Antibody Fv variants against a Clostridiaceae UPF0342 protein

The target is UPF0342 protein SAMN02745134_01319 from Clostridiaceae, or possibly one domain of it. Its site is mostly helical and mixes hydrophobic side chains with glutamines and charged residues.

Target sequence: MDNVYDKAHELAKVLKSYPEVSEYREASEKIKNNADAQKIIEDFRKIQFEAYNEQMEKKQLSEDTKKKFENISNIISMNQDVAQFLTAEQKFSIIWQDIIKILTDSIGLDLNFGMK

Starting Fv: VH: QITLKESGPTLVKPTQTLTLTCTVSGFFSVNDLDHWIRQPPGKALEWLGVIQLDIMEKYNAAFMSRLTITKDNSKNQVVLTMNNMDPVDTATYYCARSFWLLSPLLYWGQGTLVTVSS VL: DIQMTQSPSSLSASVGDRVTITCKASQDINNKLAWYQQKPGKAPKLLIYDASSRETGVPDRFSGSGYGTDFTFTISSLQPEDIATYFCQQTNIYPYTFGQGTKLEIK

Predicted complex (target, then binder):
Amino acid sequence: MDNVYDKAHELAKVLKSYPEVSEYREASEKIKNNADAQKIIEDFRKIQFEAYNEQMEKKQLSEDTKKKFENISNIISMNQDVAQFLTAEQKFSIIWQDIIKILTDSIGLDLNFGMK
Amino acid sequence: QITLKESGPTLVKPTQTLTLTCTVSGFFSVNDLDHWIRQPPGKALEWLGVIQLDIMEKYNAAFMSRLTITKDNSKNQVVLTMNNMDPVDTATYYCARSFWLLSPLLYWGQGTLVTVSS
Amino acid sequence: DIQMTQSPSSLSASVGDRVTITCKASQDINNKLAWYQQKPGKAPKLLIYDASSRETGVPDRFSGSGYGTDFTFTISSLQPEDIATYFCQQTNIYPYTFGQGTKLEIK
Repeated sequence: MDNVYDKAHELAKVLKSYPEVSEYREASEKIKNNADAQKIIEDFRKIQFEAYNEQMEKKQLSEDTKKKFENISNIISMNQDVAQFLTAEQKFSIIWQDIIKILTDSIGLDLNFGMK
Repeated sequence: QITLKESGPTLVKPTQTLTLTCTVSGFFSVNDLDHWIRQPPGKALEWLGVIQLDIMEKYNAAFMSRLTITKDNSKNQVVLTMNNMDPVDTATYYCARSFWLLSPLLYWGQGTLVTVSS
Repeated sequence: DIQMTQSPSSLSASVGDRVTITCKASQDINNKLAWYQQKPGKAPKLLIYDASSRETGVPDRFSGSGYGTDFTFTISSLQPEDIATYFCQQTNIYPYTFGQGTKLEIK
């Protein structure tokens, strides 16, 4: 019988050198000590959260939120390090969600945490 | 993994309206930008337009009068509508995704042939 | 609209050769240029963005350079799997515009 922790270490070894993980790590280092970049990212996440909530509640964005989204998108497009970081993060998130889906589908458990 | 797939292939008669649907499977984000691009036989690619969310769109001025791009975020579907089709509009049509304004096209669909003929 | 002029339109080279493709923009686009590879019957694949940055997973033999209006794409040592059409695209302003492509063949 295989040891589940040995398989987890094997997966971690593959992920450590995976191109998307390496790029995310590198992009993170470029902004690590850049307060201006961190501020832009922080502002983007707030606006992203506002847009998500408005879309979920009202199925459309307010004019204020549209303007904020357009403005922050322009700022991001002009800052290569921030754009690279946010892109790398999104690429990694796709892989991570794929891995989680493989695991949850294979186990066959309903991992809703809470309602059952 | 993100995959994009255009509906079709499609045969359309001149003057009719083309409707293409791009279905995106995989991760969804509010900052996803979805583009339509076409390639006429033997010619360069032509960018048609982009939409972000379901409300922020930009179009190539050359097509603007007859082009509409819409998006259903709940289904992760992007729809191209092009009115008054002409044989010169015969091309392979691609949907593509980018993540930031004025950024490269990271993910592409396989393309779908649209033929406009009598 | 910004016109992208690409040369050559076709190119034959041997495995191991250095291949160079150029792209000229009709106006200053700073470094906002991308290079794509498209194999027959396949979707385009992004190789290079911002003139010189390699996309994730792209081999080191692919590189790009340039700024302003003159850009170069290089394959340092051509491999058999590099048979494709290559094209540039500016991302400086909408509408996006593309070069007409360079068909690369191996002898």

All structures and binding effects here, however plausible, are computed rather than measured. Numbering is sequential along each chain, and heavy and light denote the antibody's chains. Each design is made from the parent, the best design so far.

Computed for heavy Asp54 to Val: weaker binding to the target. The CDR-H2 aspartate only grazes target Gln55 and Lys59, and the variant has no reliable pose, so the contacts leave the loss unexplained.

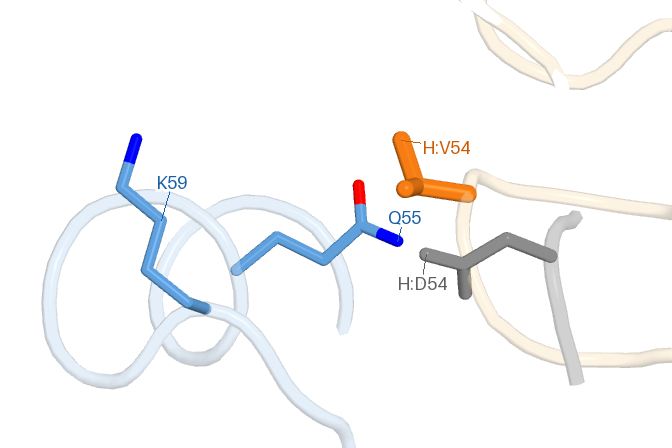
Heavy Asp54 to Val near target Gln55 and Lys59, with the old side chain gray, the new one orange and target residues blue. These views use one predicted model apiece and draw its polar contacts as dashes; a bond that most other predictions lack is treated as absent in the text.

Looking at light Glu55 to Phe today. Predicted call: greatly reduces binding. The CDR-L2 glutamate forms a salt bridge with target Lys91. The variant cannot be placed with confidence, but losing that charge pair is a likely cause.

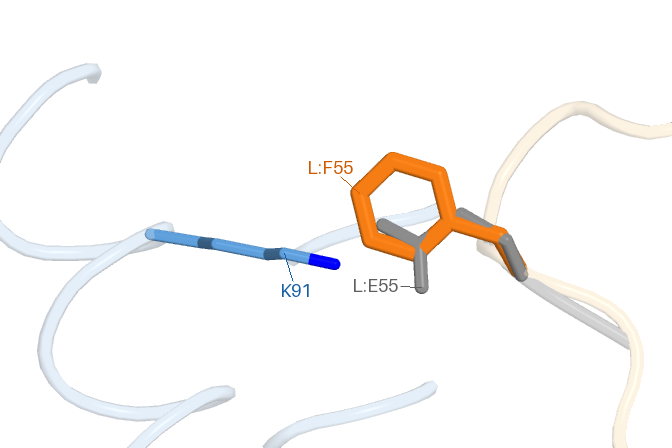
Light Glu55 to Phe beside target Lys91, with the variant laid onto the parent's pose.

The heavy Val30 to Ile variant should bind more tightly than the parent. In CDR-H1, valine rests against target Gln48 and Phe69. Isoleucine keeps Phe69 and trades Gln48 for target Ala51 and Leu61, so its extra carbon may suit this hydrophobic patch. This design becomes the parent.

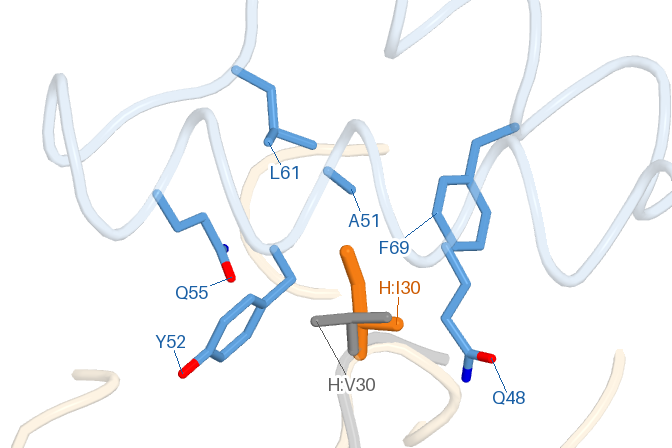
Heavy Val30 to Ile among target Gln48, Ala51, Leu61 and Phe69.

Computed for heavy Phe99 to Met: weaker binding. The CDR-H3 ring lies against target Gln90, while methionine touches both Gln90 and target Thr87. The added contact does not explain the loss, though a flexible chain may cost more to hold in place than a ring.

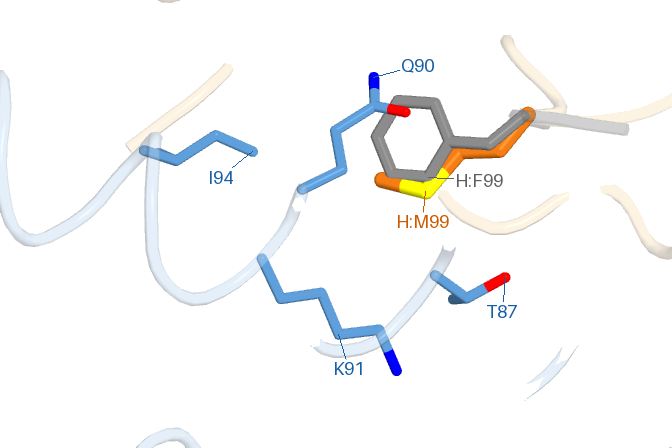
Heavy Phe99 to Met with target Thr87, Gln90, Lys91 and Ile94.

Looking at heavy Phe99 to Val, heavy Leu106 to Trp and light Thr56 to Asn. Predicted call: greatly reduces binding. In the parent, the two CDR-H3 residues meet target Gln90 and Lys91 respectively. The CDR-L2 threonine touches target Pro19 and Glu20 and hydrogen-bonds to target Glu23 and Lys91. No dependable pose emerges, and the blame cannot be divided.

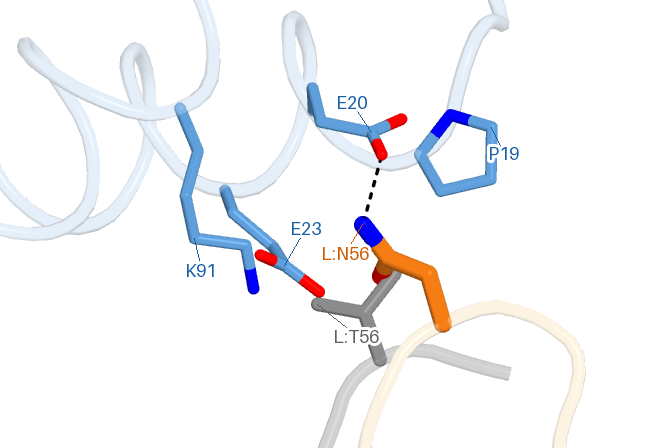
Light Thr56 to Asn with target Pro19, Glu20, Glu23 and Lys91.

The variant with heavy Phe27 to Arg and heavy Tyr107 to Ile should bind far less tightly than the parent. Both rings, in CDR-H1 and CDR-H3, cover target Ile94, and the phenylalanine also meets target Gln97. The new pose is uncertain, but stripping that aromatic cover and bringing in a charge could be costly.

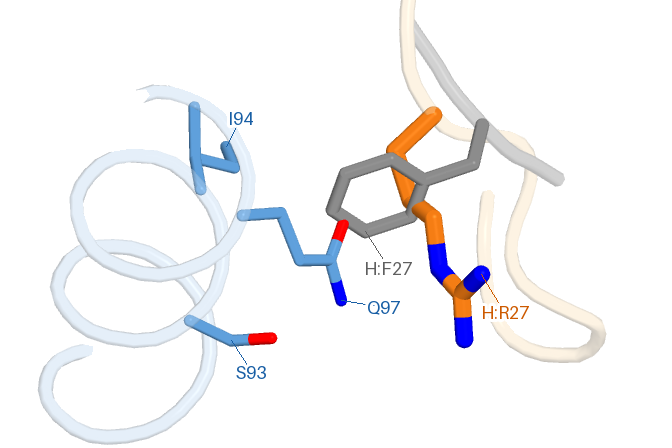
Heavy Phe27 to Arg with target Ser93, Ile94 and Gln97.

Computed for heavy Ile55 to Trp, heavy Trp100 to Phe and heavy Leu106 to Ser: weaker binding. In CDR-H2, the new tryptophan keeps target Leu61 but exchanges target Phe69 for Lys66. In CDR-H3, phenylalanine retains target Phe44 and Leu86 but loses target Ile76 and the hydrogen bond to target Thr87, while serine gives up target Lys91. Any of these could contribute.

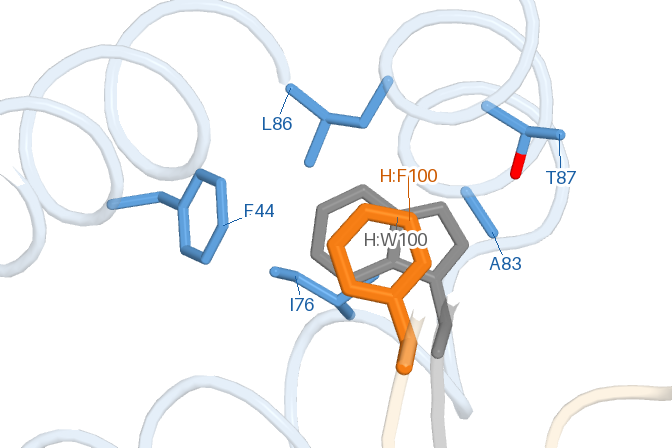
Heavy Trp100 to Phe with target Phe44, Ile76, Leu86 and Thr87.

Looking at light Lys32 to Gln. Predicted call: enhances binding. The CDR-L1 lysine only brushes target Ser77, and glutamine sits just as loosely by target Ser77 and Gln80. These contacts explain little, although removing a charge from the interface edge might help. The substitution is carried forward.

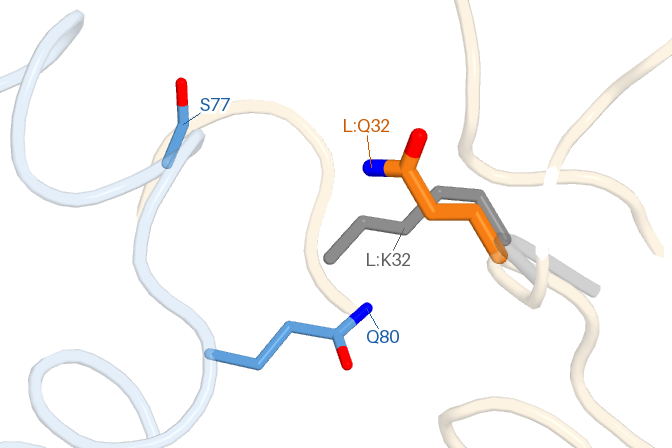
Light Lys32 to Gln near target Ser77 and Gln80.

The variant with heavy Leu106 to Asp and light Asp50 to Glu should bind far less tightly than the parent. The leucine leans on target Lys91, and the CDR-L2 aspartate hydrogen-bonds to target Gln80. A new acid near lysine looks attractive, but there is no trustworthy pose to show a salt bridge or to locate the damage.

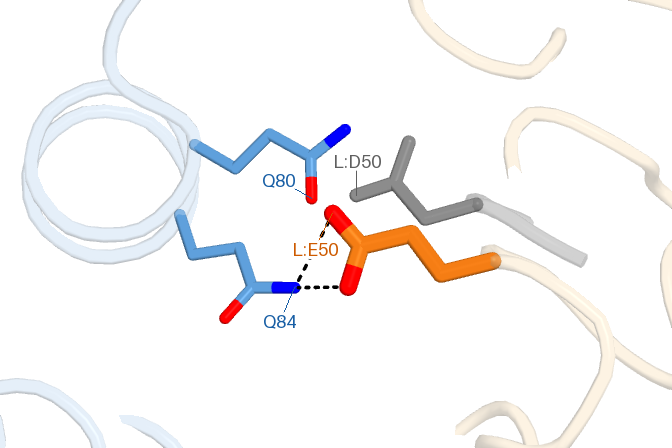
Light Asp50 to Glu with target Gln80 and Gln84.

Computed for light Asp50 to Ser: weaker binding. Serine still touches target Gln80 but loses the hydrogen bond, suggesting that the carboxylate is a better partner for this amide than a short hydroxyl side chain.

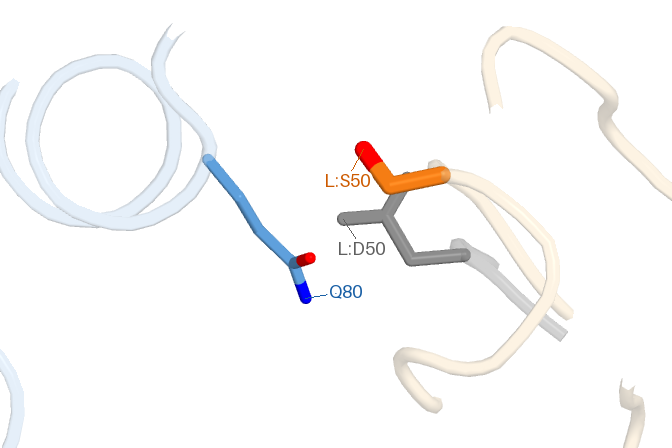
Light Asp50 to Ser beside target Gln80.

Looking at light Thr56 to Lys today. Predicted call: sharply reduces binding. Lysine touches target Glu23 and gains a salt bridge to target Glu26. However, it loses threonine's hydrogen bonds to target Glu23 and Lys91 and its fit against target Pro19 and Glu20. That compact network appears to be worth more than the new charge pair.

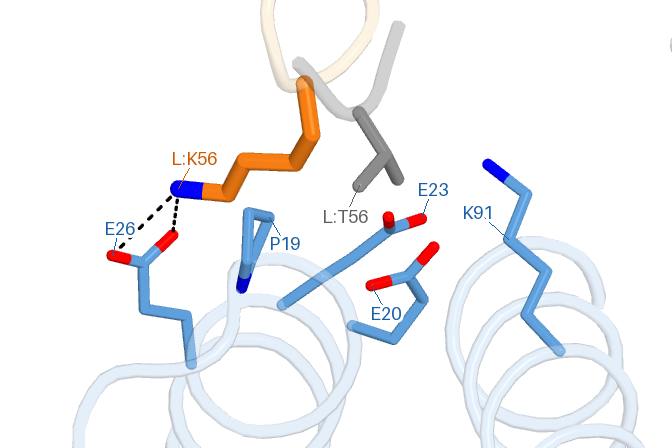
Light Thr56 to Lys with target Pro19, Glu20, Glu23, Glu26 and Lys91.

The variant with heavy Gln52 to Ile and light Asp50 to Ser should bind far less tightly than the parent. Serine again loses the hydrogen bond to target Gln80. In CDR-H2, isoleucine presses on target Phe69, which glutamine only skims, while heavy Ile30 and Asn31 lose contact with that ring. The drop exceeds that for serine alone, perhaps because isoleucine displaces these neighbours.

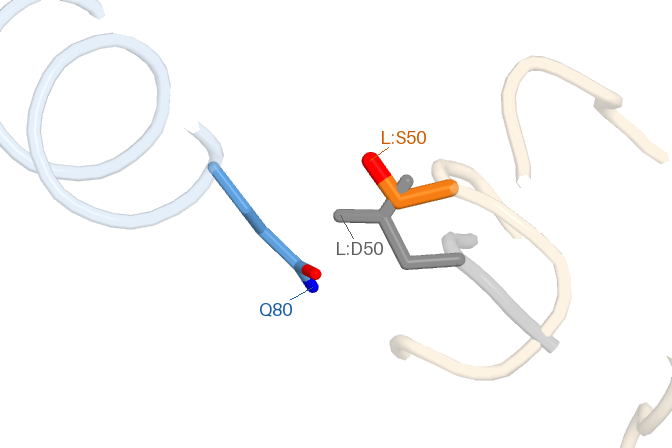
Light Asp50 to Ser with target Gln80.

Computed for heavy Phe28 to Ser and heavy Trp100 to Asn: tighter binding. The CDR-H1 phenylalanine has no lasting contact, and serine just reaches target Gln90. Asparagine gives up target Phe44 and Leu86 but stays against target Ile76 and Ala83, keeps the hydrogen bond to target Thr87 and bonds to the Ala83 backbone. Polar anchoring may make up for lost bulk, though neither substitution is tested alone. Both are carried forward.

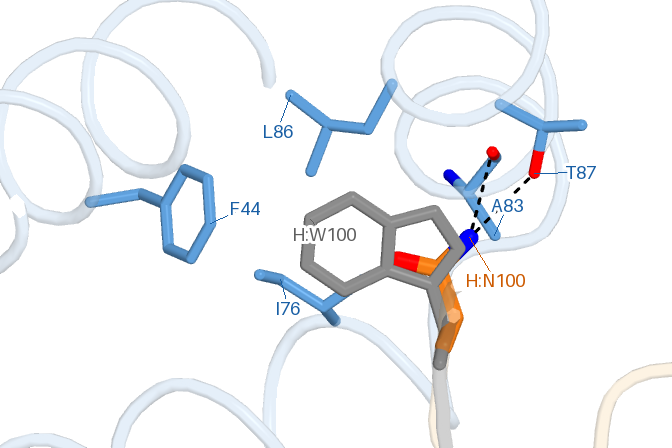
Heavy Trp100 to Asn with target Phe44, Ile76, Ala83, Leu86 and Thr87.

Looking at heavy Phe99 to Leu and heavy Leu106 to Ile. Predicted call: greatly reduces binding. The new leucine keeps target Gln90 but loses the ring's contact with target Thr87, and isoleucine hardly reaches target Lys91. Both positions stay hydrophobic, so shape probably matters.

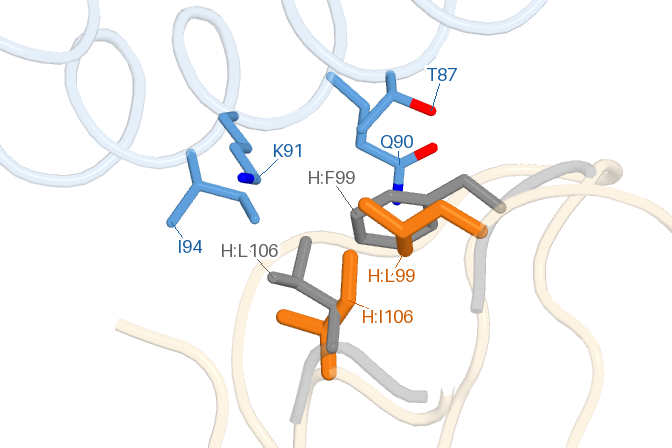
Heavy Phe99 to Leu and Leu106 to Ile with target Thr87, Gln90, Lys91 and Ile94.

The variant with heavy Ile55 to Asp and heavy Asn100 to Gly should bind far less tightly than the parent. Aspartate exchanges packing against target Leu61, Lys66 and Phe69 for a salt bridge to that lysine. Glycine holds no stable contact, losing the hydrogen bonds to target Ala83 and Thr87. The salt bridge apparently cannot repay the combined losses.

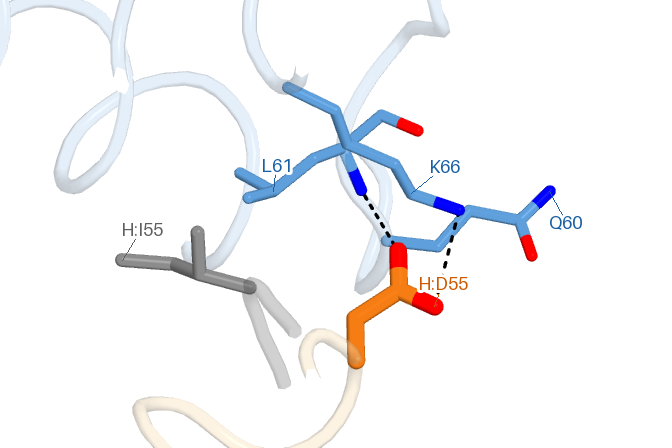
Heavy Ile55 to Asp near target Gln60, Leu61 and Lys66, with the parent laid onto the new pose.

Computed for light Glu55 to Asp: essentially unaltered binding. The shorter acid keeps the salt bridge to target Lys91, which seems to be what counts. It also avoids glutamate's close approach to the like-charged target Glu23, with no evident gain. The parent keeps glutamate.

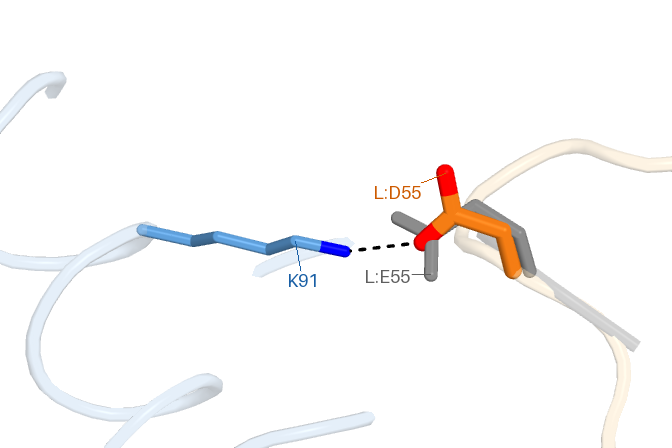
Light Glu55 to Asp beside target Lys91.

Looking at heavy Phe27 to His, heavy Leu53 to Asp and light Ser53 to Tyr. Predicted call: enhances binding. Histidine loses target Gln90 and Ser93 but keeps a ring against target Ile94 and Gln97, adding hydrogen bonds to target Gln97 and Asp98. The other two positions previously held no steady contact. Now the CDR-H2 aspartate hydrogen-bonds to target Gln55, and the CDR-L2 tyrosine brushes target Lys30, Gln80 and Gln84. The new hydrogen bonds may explain the gain, but no single substitution can be credited. All three are kept.

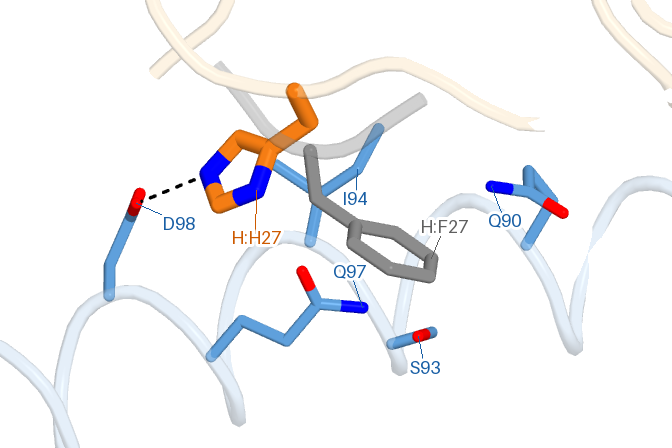
Heavy Phe27 to His with target Gln90, Ser93, Ile94, Gln97 and Asp98.

This design is the best overall, with a confidently modelled interface and far better predicted binding than the start. It carries heavy His27, Ser28, Ile30, Asp53 and Asn100, with light Gln32 and Tyr53.

Final Fv: VH: QITLKESGPTLVKPTQTLTLTCTVSGHSSINDLDHWIRQPPGKALEWLGVIQDDIMEKYNAAFMSRLTITKDNSKNQVVLTMNNMDPVDTATYYCARSFNLLSPLLYWGQGTLVTVSS VL: DIQMTQSPSSLSASVGDRVTITCKASQDINNQLAWYQQKPGKAPKLLIYDASYRETGVPDRFSGSGYGTDFTFTISSLQPEDIATYFCQQTNIYPYTFGQGTKLEIK

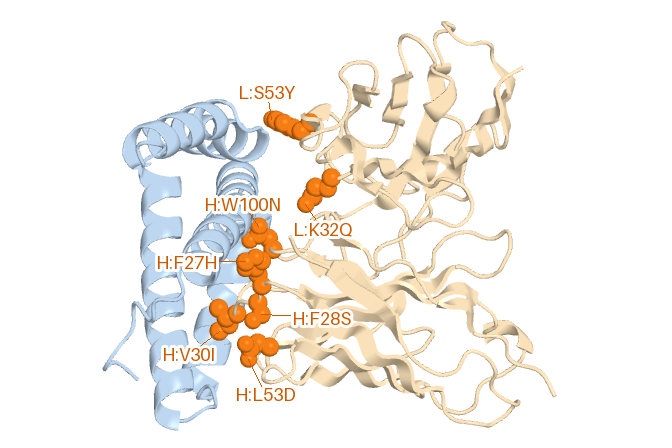
The whole final complex, with the target pale blue, the binder pale orange and side chains that differ from the start as orange spheres.

The predictions favor well-fitted hydrophobic side chains supported by specific polar contacts. Heavy Ile30 and Ile55 suit target Leu61 and Phe69, and heavy Phe99 supplies a ring against target Gln90 and Ile94. On the light chain, they favor an acid at position 55 and threonine at 56 for target Lys91, aspartate at 50 for target Gln80, and glutamine over lysine at 32. Hydrogen bonding from heavy His27 to target Gln97 and Asp98, heavy Asp53 to target Gln55, and heavy Asn100 to target Ala83 and Thr87 also looks useful, though that evidence comes from combined substitutions.

The predictions disfavor removing the acids at light 50, light 55 or heavy 54, replacing the ring at heavy 99, and trading established packing or hydrogen bonds for a new salt bridge. Heavy Leu106 is safest left alone, although it is only ever changed alongside other residues.